A binder for this site, on a cytoplasmic protein from unclassified Deltaproteobacteria, has to satisfy several kinds of chemistry at once. Strands, helices and connecting loops place nonpolar side chains among amides and charged groups. Covering the nonpolar surface is generally favorable, but any polar group that loses its water in the process needs a new partner.

The target sequence is: MMDEQPDNLEFKIDRSNLYSEESFSDLKTGTIKRLTPVKADGSMDKSRKTIFVGHTSILTPNGPLPIQNNIPAKDLQQAIKKFPEVMQLAMDQLIEEVKRYQEQEQGRIQKADSGLIIPGR

The starting binder is a nanobody of 122 residues: QVQLQESGGGSVQAGGSLKLSCAASGRTEIPIYMGWFRQAPGQDREFVATIEVLGDADYADSVKGRFTISRDNAKNTGYLQMNSLKPEDTAVYYCAAEARWGFFDFRLETYWGQGTQVTVSS

The predicted pose of the binder on its target:
Amino acid sequence: MMDEQPDNLEFKIDRSNLYSEESFSDLKTGTIKRLTPVKADGSMDKSRKTIFVGHTSILTPNGPLPIQNNIPAKDLQQAIKKFPEVMQLAMDQLIEEVKRYQEQEQGRIQKADSGLIIPGR
Amino acid sequence: QVQLQESGGGSVQAGGSLKLSCAASGRTEIPIYMGWFRQAPGQDREFVATIEVLGDADYADSVKGRFTISRDNAKNTGYLQMNSLKPEDTAVYYCAAEARWGFFDFRLETYWGQGTQVTVSS
């Protein structure tokens, strides 16, 4: 299609960073994904370590808010045990980031209201 | 896109104590792991201690009982309390962190600090 890629948008799968993914869900609280590293042909890549990721959602006035984080675990039992604290940590971080963004936007709005608007444009 | 800055190195006599700090910045995820490694002149870099985001720690046998790793996730900072220091603990100490690059990227990248010198004189 093109010899050059669009800025910061490319749909190439990284063959050196491929994982096989398994999902484990209680169909209520959340999902734990076990990411097993694989080579480009799908065989196990023993040079990289297995990753666990927790997923959940909470319902907010603005709709569902996805919460996710890496779980430092060597097996599924450890991941299940650590899931509550890891997800709470991720939620606290997300709330702080949202607060920081809202404070920045409030400052920008008040600065614009101070008369920086040029009439007639 | 985590930057690590060590501090707290210096010189101390054998039997003394030092506390190293490692501040993580770059404003993204709290590192899933933080750790300390050390390198004496002419030797390979050696594992010292690691701590995961929930506080579980692991230590090299040579420092067990003398060193304590900790972290403060609110300050995004790791610490290494080094007690009962010996001349063989003399090395450049490097902070390391494994962290996600972004909210949607679950790959863990390893970041290294510039190192801080610890010198233990007899």

All structures and binding effects described here are computed, and however plausible, none has been measured. Residues are numbered sequentially along each chain, not by an antibody convention. Every mutation lies in one of the binder's three recognition loops, CDR1, CDR2 or CDR3.

## Variant 1: Phe103 and Phe106

Two CDR3 residues change, Phe103 to Ser and Phe106 to Leu. Phe103 only grazes target Gln68, while Phe106 rests on target Val53, His55 and Gln68 and makes a backbone hydrogen bond to Asn70. Swapped into the starting design, the pair leaves predicted binding about the same and is not kept.

Leu106 retains all but the His55 contact, Ser103 gains a backbone hydrogen bond to Gln68, and binder Leu108 meets Asn70. These gains and losses may cancel.

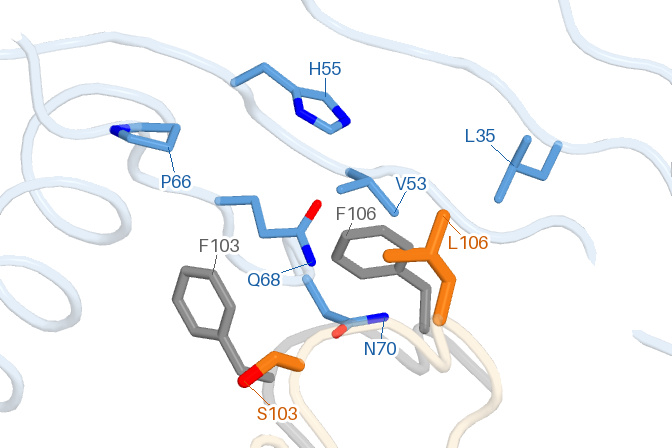
Phe103 to Ser and Phe106 to Leu near target Val53, His55, Gln68 and Asn70, with old side chains gray, new ones orange and target residues blue. These views use one predicted model apiece and draw its polar contacts as dashes; the discussion ignores those that don't recur across predictions.

## Variant 2: Asp56 and Phe104

The mutations are Asp56 to Asn in CDR2 and Phe104 to Leu in CDR3. Asp56 forms a salt bridge with target Lys82, and Phe104 brushes target Gln68. Applied to the starting binder, they are predicted to be roughly neutral for binding and are set aside.

Asn56 keeps only a faint contact with Lys82, Leu104 has no lasting partner, and binder Phe106 leaves target His55. The salt bridge seems dispensable, perhaps because binder Glu52 also pairs with Lys82.

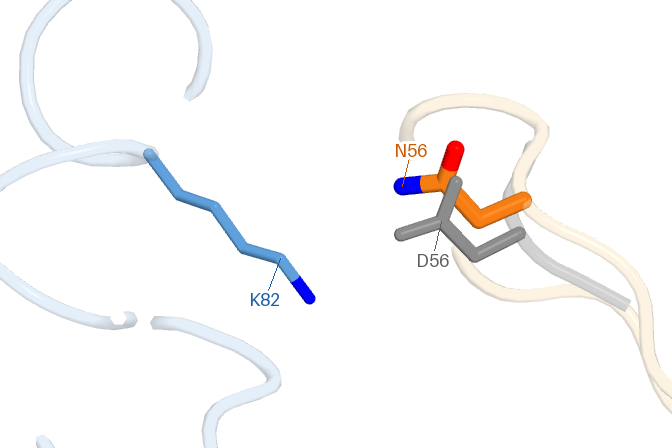
Asp56 to Asn beside target Lys82.

## Variant 3: Ile32 and Glu52

This variant combines Ile32 to Leu in CDR1 with Glu52 to Asp in CDR2. Ile32 lies against target Asn70 and Pro72, while Glu52 touches Pro72 and pairs with target Lys82. As modeled, the combination appears to enhance binding, and it becomes the best design so far.

Leu32 adds target Ile71 to its contacts, and Asp52 keeps both partners with a shorter side chain. Binder Phe106 trades target His55 for Asn70, binder Leu108 reaches target Ile51, and binder Val53 loses Pro72. A better fit around the Pro72 loop is plausible, though neither mutation can be credited alone.

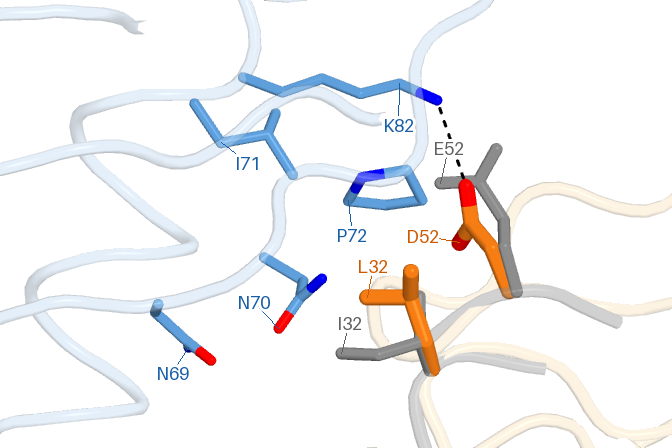
Ile32 to Leu and Glu52 to Asp around target Asn70, Ile71, Pro72 and Lys82.

## Variant 4: Trp101 and Phe106

CDR3 receives Trp101 to Leu and Phe106 to Pro. Trp101 has no stable contact, whereas Phe106 covers target Val53, Gln68 and Asn70. Swapped into the best design so far, the changes boost predicted binding, and both are carried forward.

Pro106 sits against target Leu35 and Val53 and preserves the backbone hydrogen bond to Asn70, while binder Leu108 slips off Ile51. Proline restricts the backbone and may hold the loop in a shape suited to that bond. Leu101 finds no steady partner but could contribute indirectly.

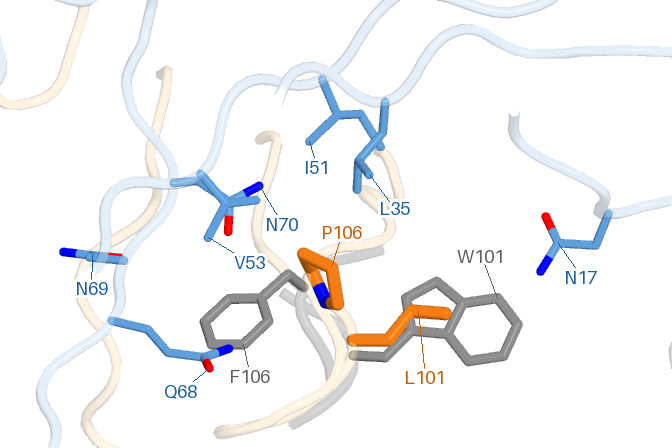
Trp101 to Leu and Phe106 to Pro, with target Leu35, Val53, Gln68 and Asn70.

## Variant 5: Leu32 and Pro106

Leu32 to Met alters the residue lying on target Asn70 and Pro72, and Pro106 to Ala removes the ring touching target Leu35 and Val53. Applied to this binder, the pair is predicted to be detrimental to binding and is dropped.

Met32 keeps the same partners. Ala106 retains the backbone hydrogen bond but loses both nonpolar contacts, which suggests that proline's packing or rigidity matters, although methionine may carry its own cost.

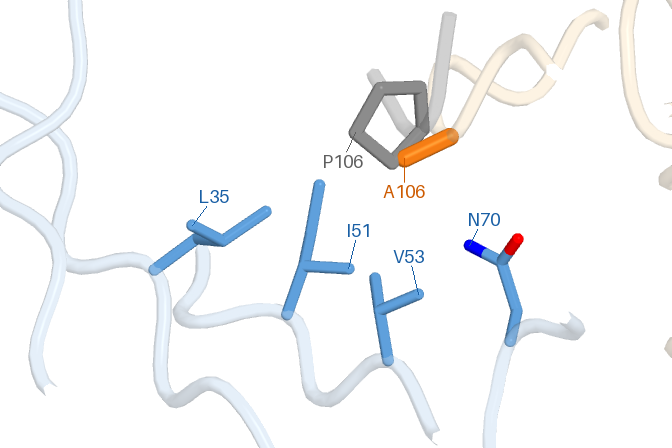
Pro106 to Ala near target Leu35, Ile51, Val53 and Asn70.

## Variant 6: Leu32 and Leu108

Leu32 to Val accompanies Leu108 to Phe in CDR3. Leu32 contacts target Asn70 and Pro72, while Leu108 only skims target Ile51 and Asn70. In the model, this variant appears to impair binding severely, so both leucines stay.

Val32 reaches only Pro72. Phe108 settles on Ile51, but binder Pro106 loses target Val53. Valine may be too short, or the added ring may disturb CDR3.

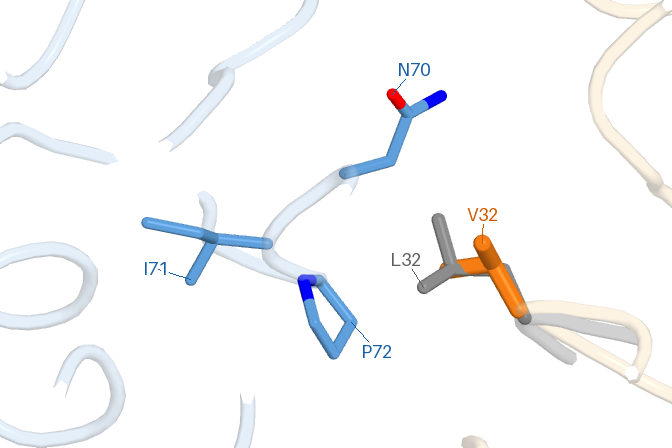
Leu32 to Val beside target Asn70, Ile71 and Pro72.

## Variant 7: Asp52 and Arg100

Here Asp52 to Glu is paired with Arg100 to Leu in CDR3. Asp52 engages target Pro72 and Lys82, and Arg100 donates hydrogen bonds to target Asn69 and the Gln68 backbone. Introduced into the best design so far, the mutations sharply weaken predicted binding and are rejected.

Glu52 keeps both contacts, whereas Leu100 leans on target Asn70 and cannot replace the hydrogen bonds. Their loss is the likelier cause, though the return to glutamate may add to it.

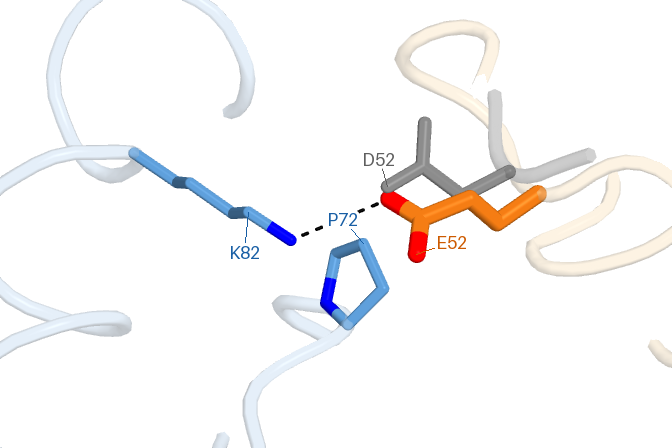
Asp52 to Glu beside target Pro72 and Lys82.

## Variant 8: Asp56 and Leu108

Asp56 to Val replaces a salt-bridge partner of target Lys82, and Leu108 to Lys changes a residue in light contact with target Ile51 and Asn70. Together they are predicted to be highly detrimental to binding, and neither is kept.

Val56 has no steady contact, Lys108 merely grazes target Thr50, Ile51 and Asn70, and binder Glu98 loses its salt bridge to target Lys49. Since an uncharged Asn56 is tolerated in variant 2, suspicion falls on the new positive charge near Lys49, although valine may also be unsuitable.

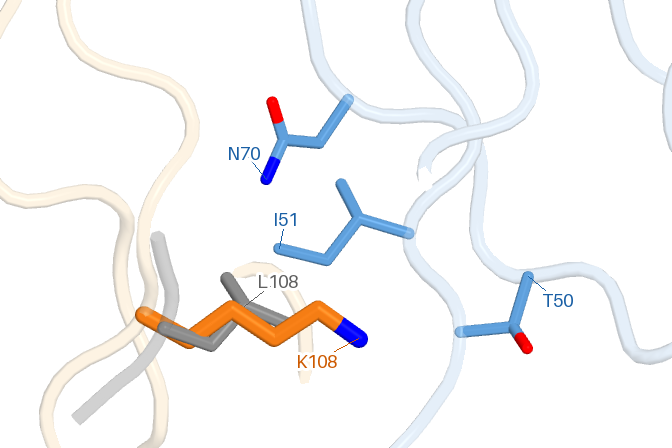
Leu108 to Lys near target Thr50, Ile51 and Asn70.

## Variant 9: Phe104

What is modeled in this case is Phe104 to Tyr, at a CDR3 residue that only brushes target Gln68. It appears to enhance binding and is carried forward.

Tyr104 makes a hydrogen bond to the backbone of target Pro66 and lies against Pro66 and Gln68. Binder Phe103 now meets target Ala90 and Gln93, and binder Arg100 also bonds to Gln93, while contacts with target Leu35 and Asn17 fade. The only chemical addition is a hydroxyl group, which probably anchors the loop where its neighbors can reach the target helix.

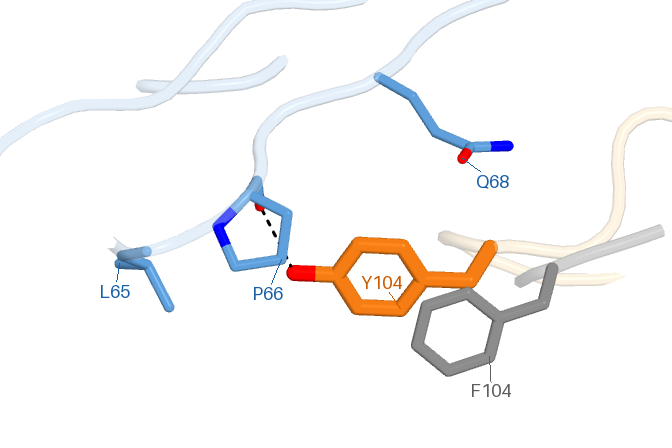
Phe104 to Tyr beside target Leu65, Pro66 and Gln68.

## Variant 10: Leu54 and Phe103

The mutations are Leu54 to Lys in CDR2 and Phe103 to Leu in CDR3. Both old residues lie on helical target surface, Leu54 on Lys82, Glu85 and Val86, and Phe103 on Ala90, Gln93 and Leu94. Swapped into the best design so far, the pair greatly impairs predicted binding and is discarded.

The binder shifts. Lys54 pairs with target Asp92, Leu103 leaves the helix, and binder Leu32 and Tyr33 lose target Pro72. A new salt bridge apparently cannot repay so much lost packing.

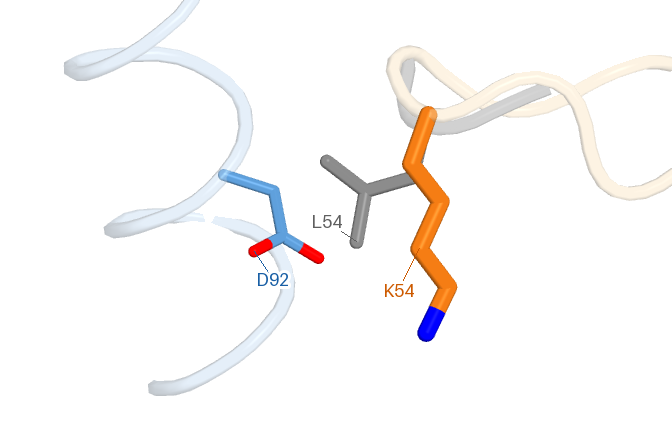
Leu54 to Lys with target Asp92, the old binder superimposed on the new pose.

## Variant 11: Asp105

Asp105 to Thr removes a charge from a CDR3 residue in marginal contact with target Gln68. Applied to this binder, it is predicted to be about neutral for binding and is not adopted.

Thr105 is just as peripheral, although binder Arg100 and Arg107 gain packing against target Asn69 and Asn17, respectively. This side chain probably contributes little to recognition.

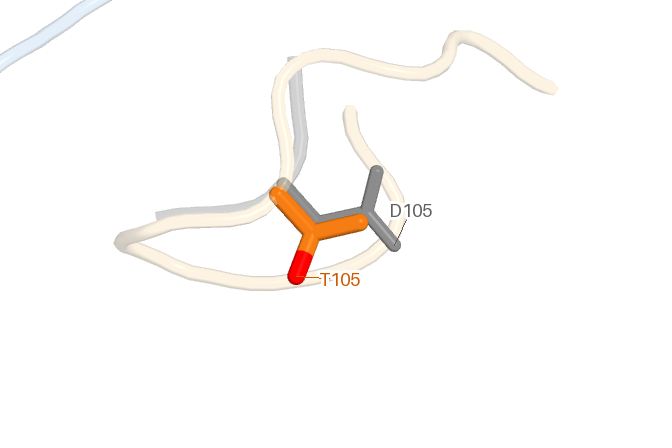
Asp105 to Thr, with no target residue close enough to be drawn.

## Variant 12: Val53 and Leu54

CDR2 takes two rings, through Val53 to Phe and Leu54 to His. Binder Val53 touches target Pro72 and Leu89, and Leu54 touches target Lys82, Glu85 and Val86. When modeled, the pair appears to impair binding greatly, and it is rejected.

The binder can no longer be placed reliably, so contacts cannot explain the result. The rings may simply fit poorly where aliphatic side chains sit well.

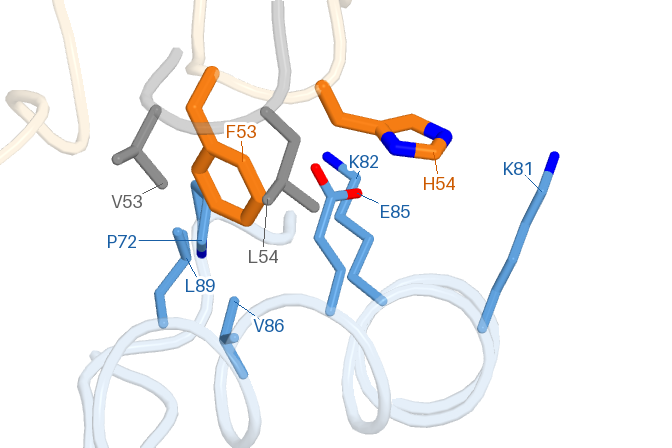
Val53 to Phe and Leu54 to His, with target Pro72, Lys82, Glu85, Val86 and Leu89.

## Variant 13: Arg100

Arg100 to His changes the residue that now bonds to target Asn69, Gln93 and the Gln68 backbone. Placed in the best design so far, it causes a large fall in predicted binding, so arginine stays.

Of those bonds, His100 keeps only the one to Asn69, and it rests on Asn70. Binder Phe103 and Pro106 lose packing, while binder Asp58 gains a salt bridge to target Lys74. Arginine's length and multiple donors seem to let it span strand and helix, as neither histidine nor leucine can.

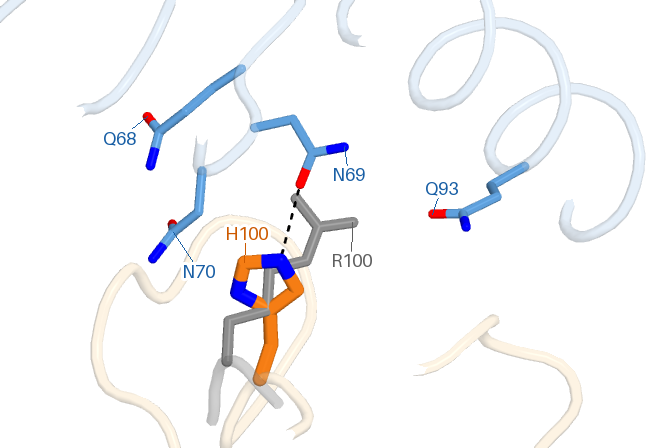
Arg100 to His among target Gln68, Asn69, Asn70 and Gln93.

## Variant 14: Asp52

Asp52 to Tyr puts an aromatic ring where an acid touches target Pro72 and pairs with Lys82. On this binder, the mutation is predicted to be strongly detrimental to binding and is dropped.

No dependable arrangement of the complex emerges, so the cause is uncertain. Lost charge and added bulk are both candidates.

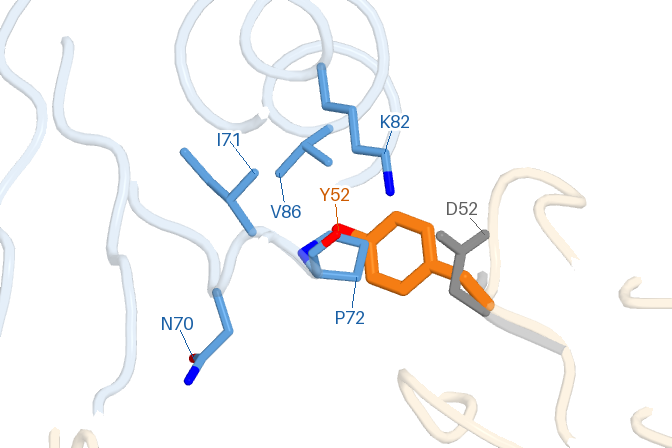
Asp52 to Tyr near target Pro72, Lys82 and Val86, the variant superimposed on the earlier design's pose.

## Variant 15: Glu98

What is modeled here is Glu98 to Gln, at the CDR3 residue that forms a salt bridge with target Lys49. It appears to weaken binding greatly and is not kept.

Gln98 scarcely reaches Lys49, the binder shifts, and its Arg100 exchanges its hydrogen-bond network for a backbone bond to target Asn69. Glutamine is nearly the same size as glutamate, so the charge probably helps to hold the binder in register.

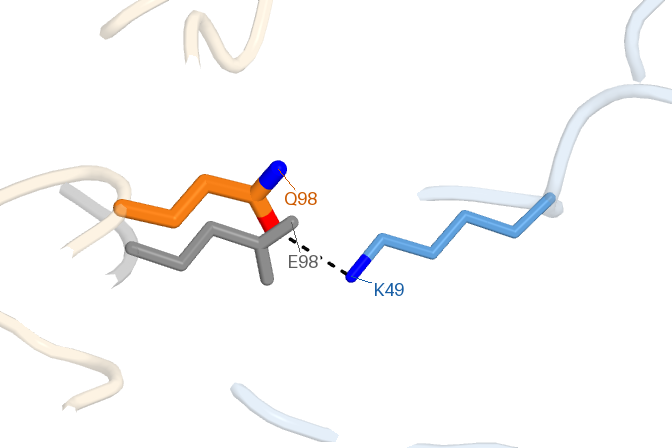
Glu98 to Gln beside target Lys49.

## Variant 16: Glu98 and Pro106

Glu98 to Gly is combined with Pro106 to Leu. Glu98 pairs with target Lys49, and Pro106 touches target Val53 and makes a backbone bond to Asn70. Swapped into the best design so far, the changes severely impair predicted binding and are discarded.

Leu106 contacts target Leu35 and Val53, but the salt bridge and backbone bond vanish as the binder moves. Given variant 15, losing the acid could suffice, and leucine's share is unresolved.

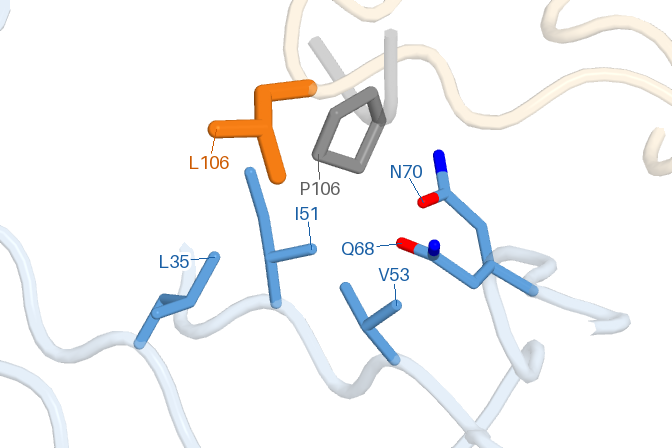
Pro106 to Leu near target Leu35, Val53, Gln68 and Asn70.

## What the predictions favor

The best design overall is variant 9, which is predicted to bind far better than the start. It carries Ile32 to Leu, Glu52 to Asp, Trp101 to Leu, Phe104 to Tyr and Phe106 to Pro.

Its sequence is: QVQLQESGGGSVQAGGSLKLSCAASGRTEIPLYMGWFRQAPGQDREFVATIDVLGDADYADSVKGRFTISRDNAKNTGYLQMNSLKPEDTAVYYCAAEARLGFYDPRLETYWGQGTQVTVSS

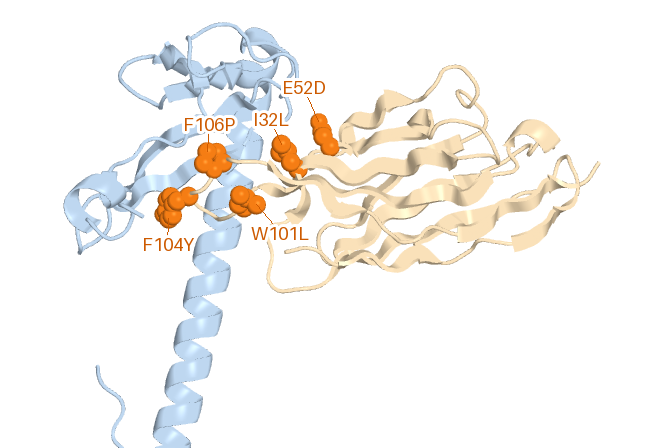
The whole final complex, with the target pale blue, the binder pale orange and side chains that differ from the start as orange spheres.

In CDR1 and CDR2, the predictions favor side chains of moderate size: Leu32 against target Asn70 and Pro72, Tyr33 beside it, and aliphatic residues at binder positions 53 and 54 against the helix. They also favor acids facing two target lysines, Asp52 at Lys82 and Glu98 of CDR3 at Lys49. The charges at binder positions 56 and 105 seem less important.

Elsewhere in CDR3, they favor hydrogen bonds supported by packing. Arg100 links target Gln68, Asn69 and Gln93, Tyr104 bonds to the target's Pro66 backbone, Phe103 covers the helix, and Pro106 sits on target Val53 while keeping the backbone bond to Asn70.

The clearest things to avoid in the binder are neutralizing Glu98, shortening Arg100 and placing a large ring at position 52. Paired mutations also caution, less directly, against valine at 32, rings at 53 and 54, lysine at 54, alanine at 106, and phenylalanine or lysine at 108.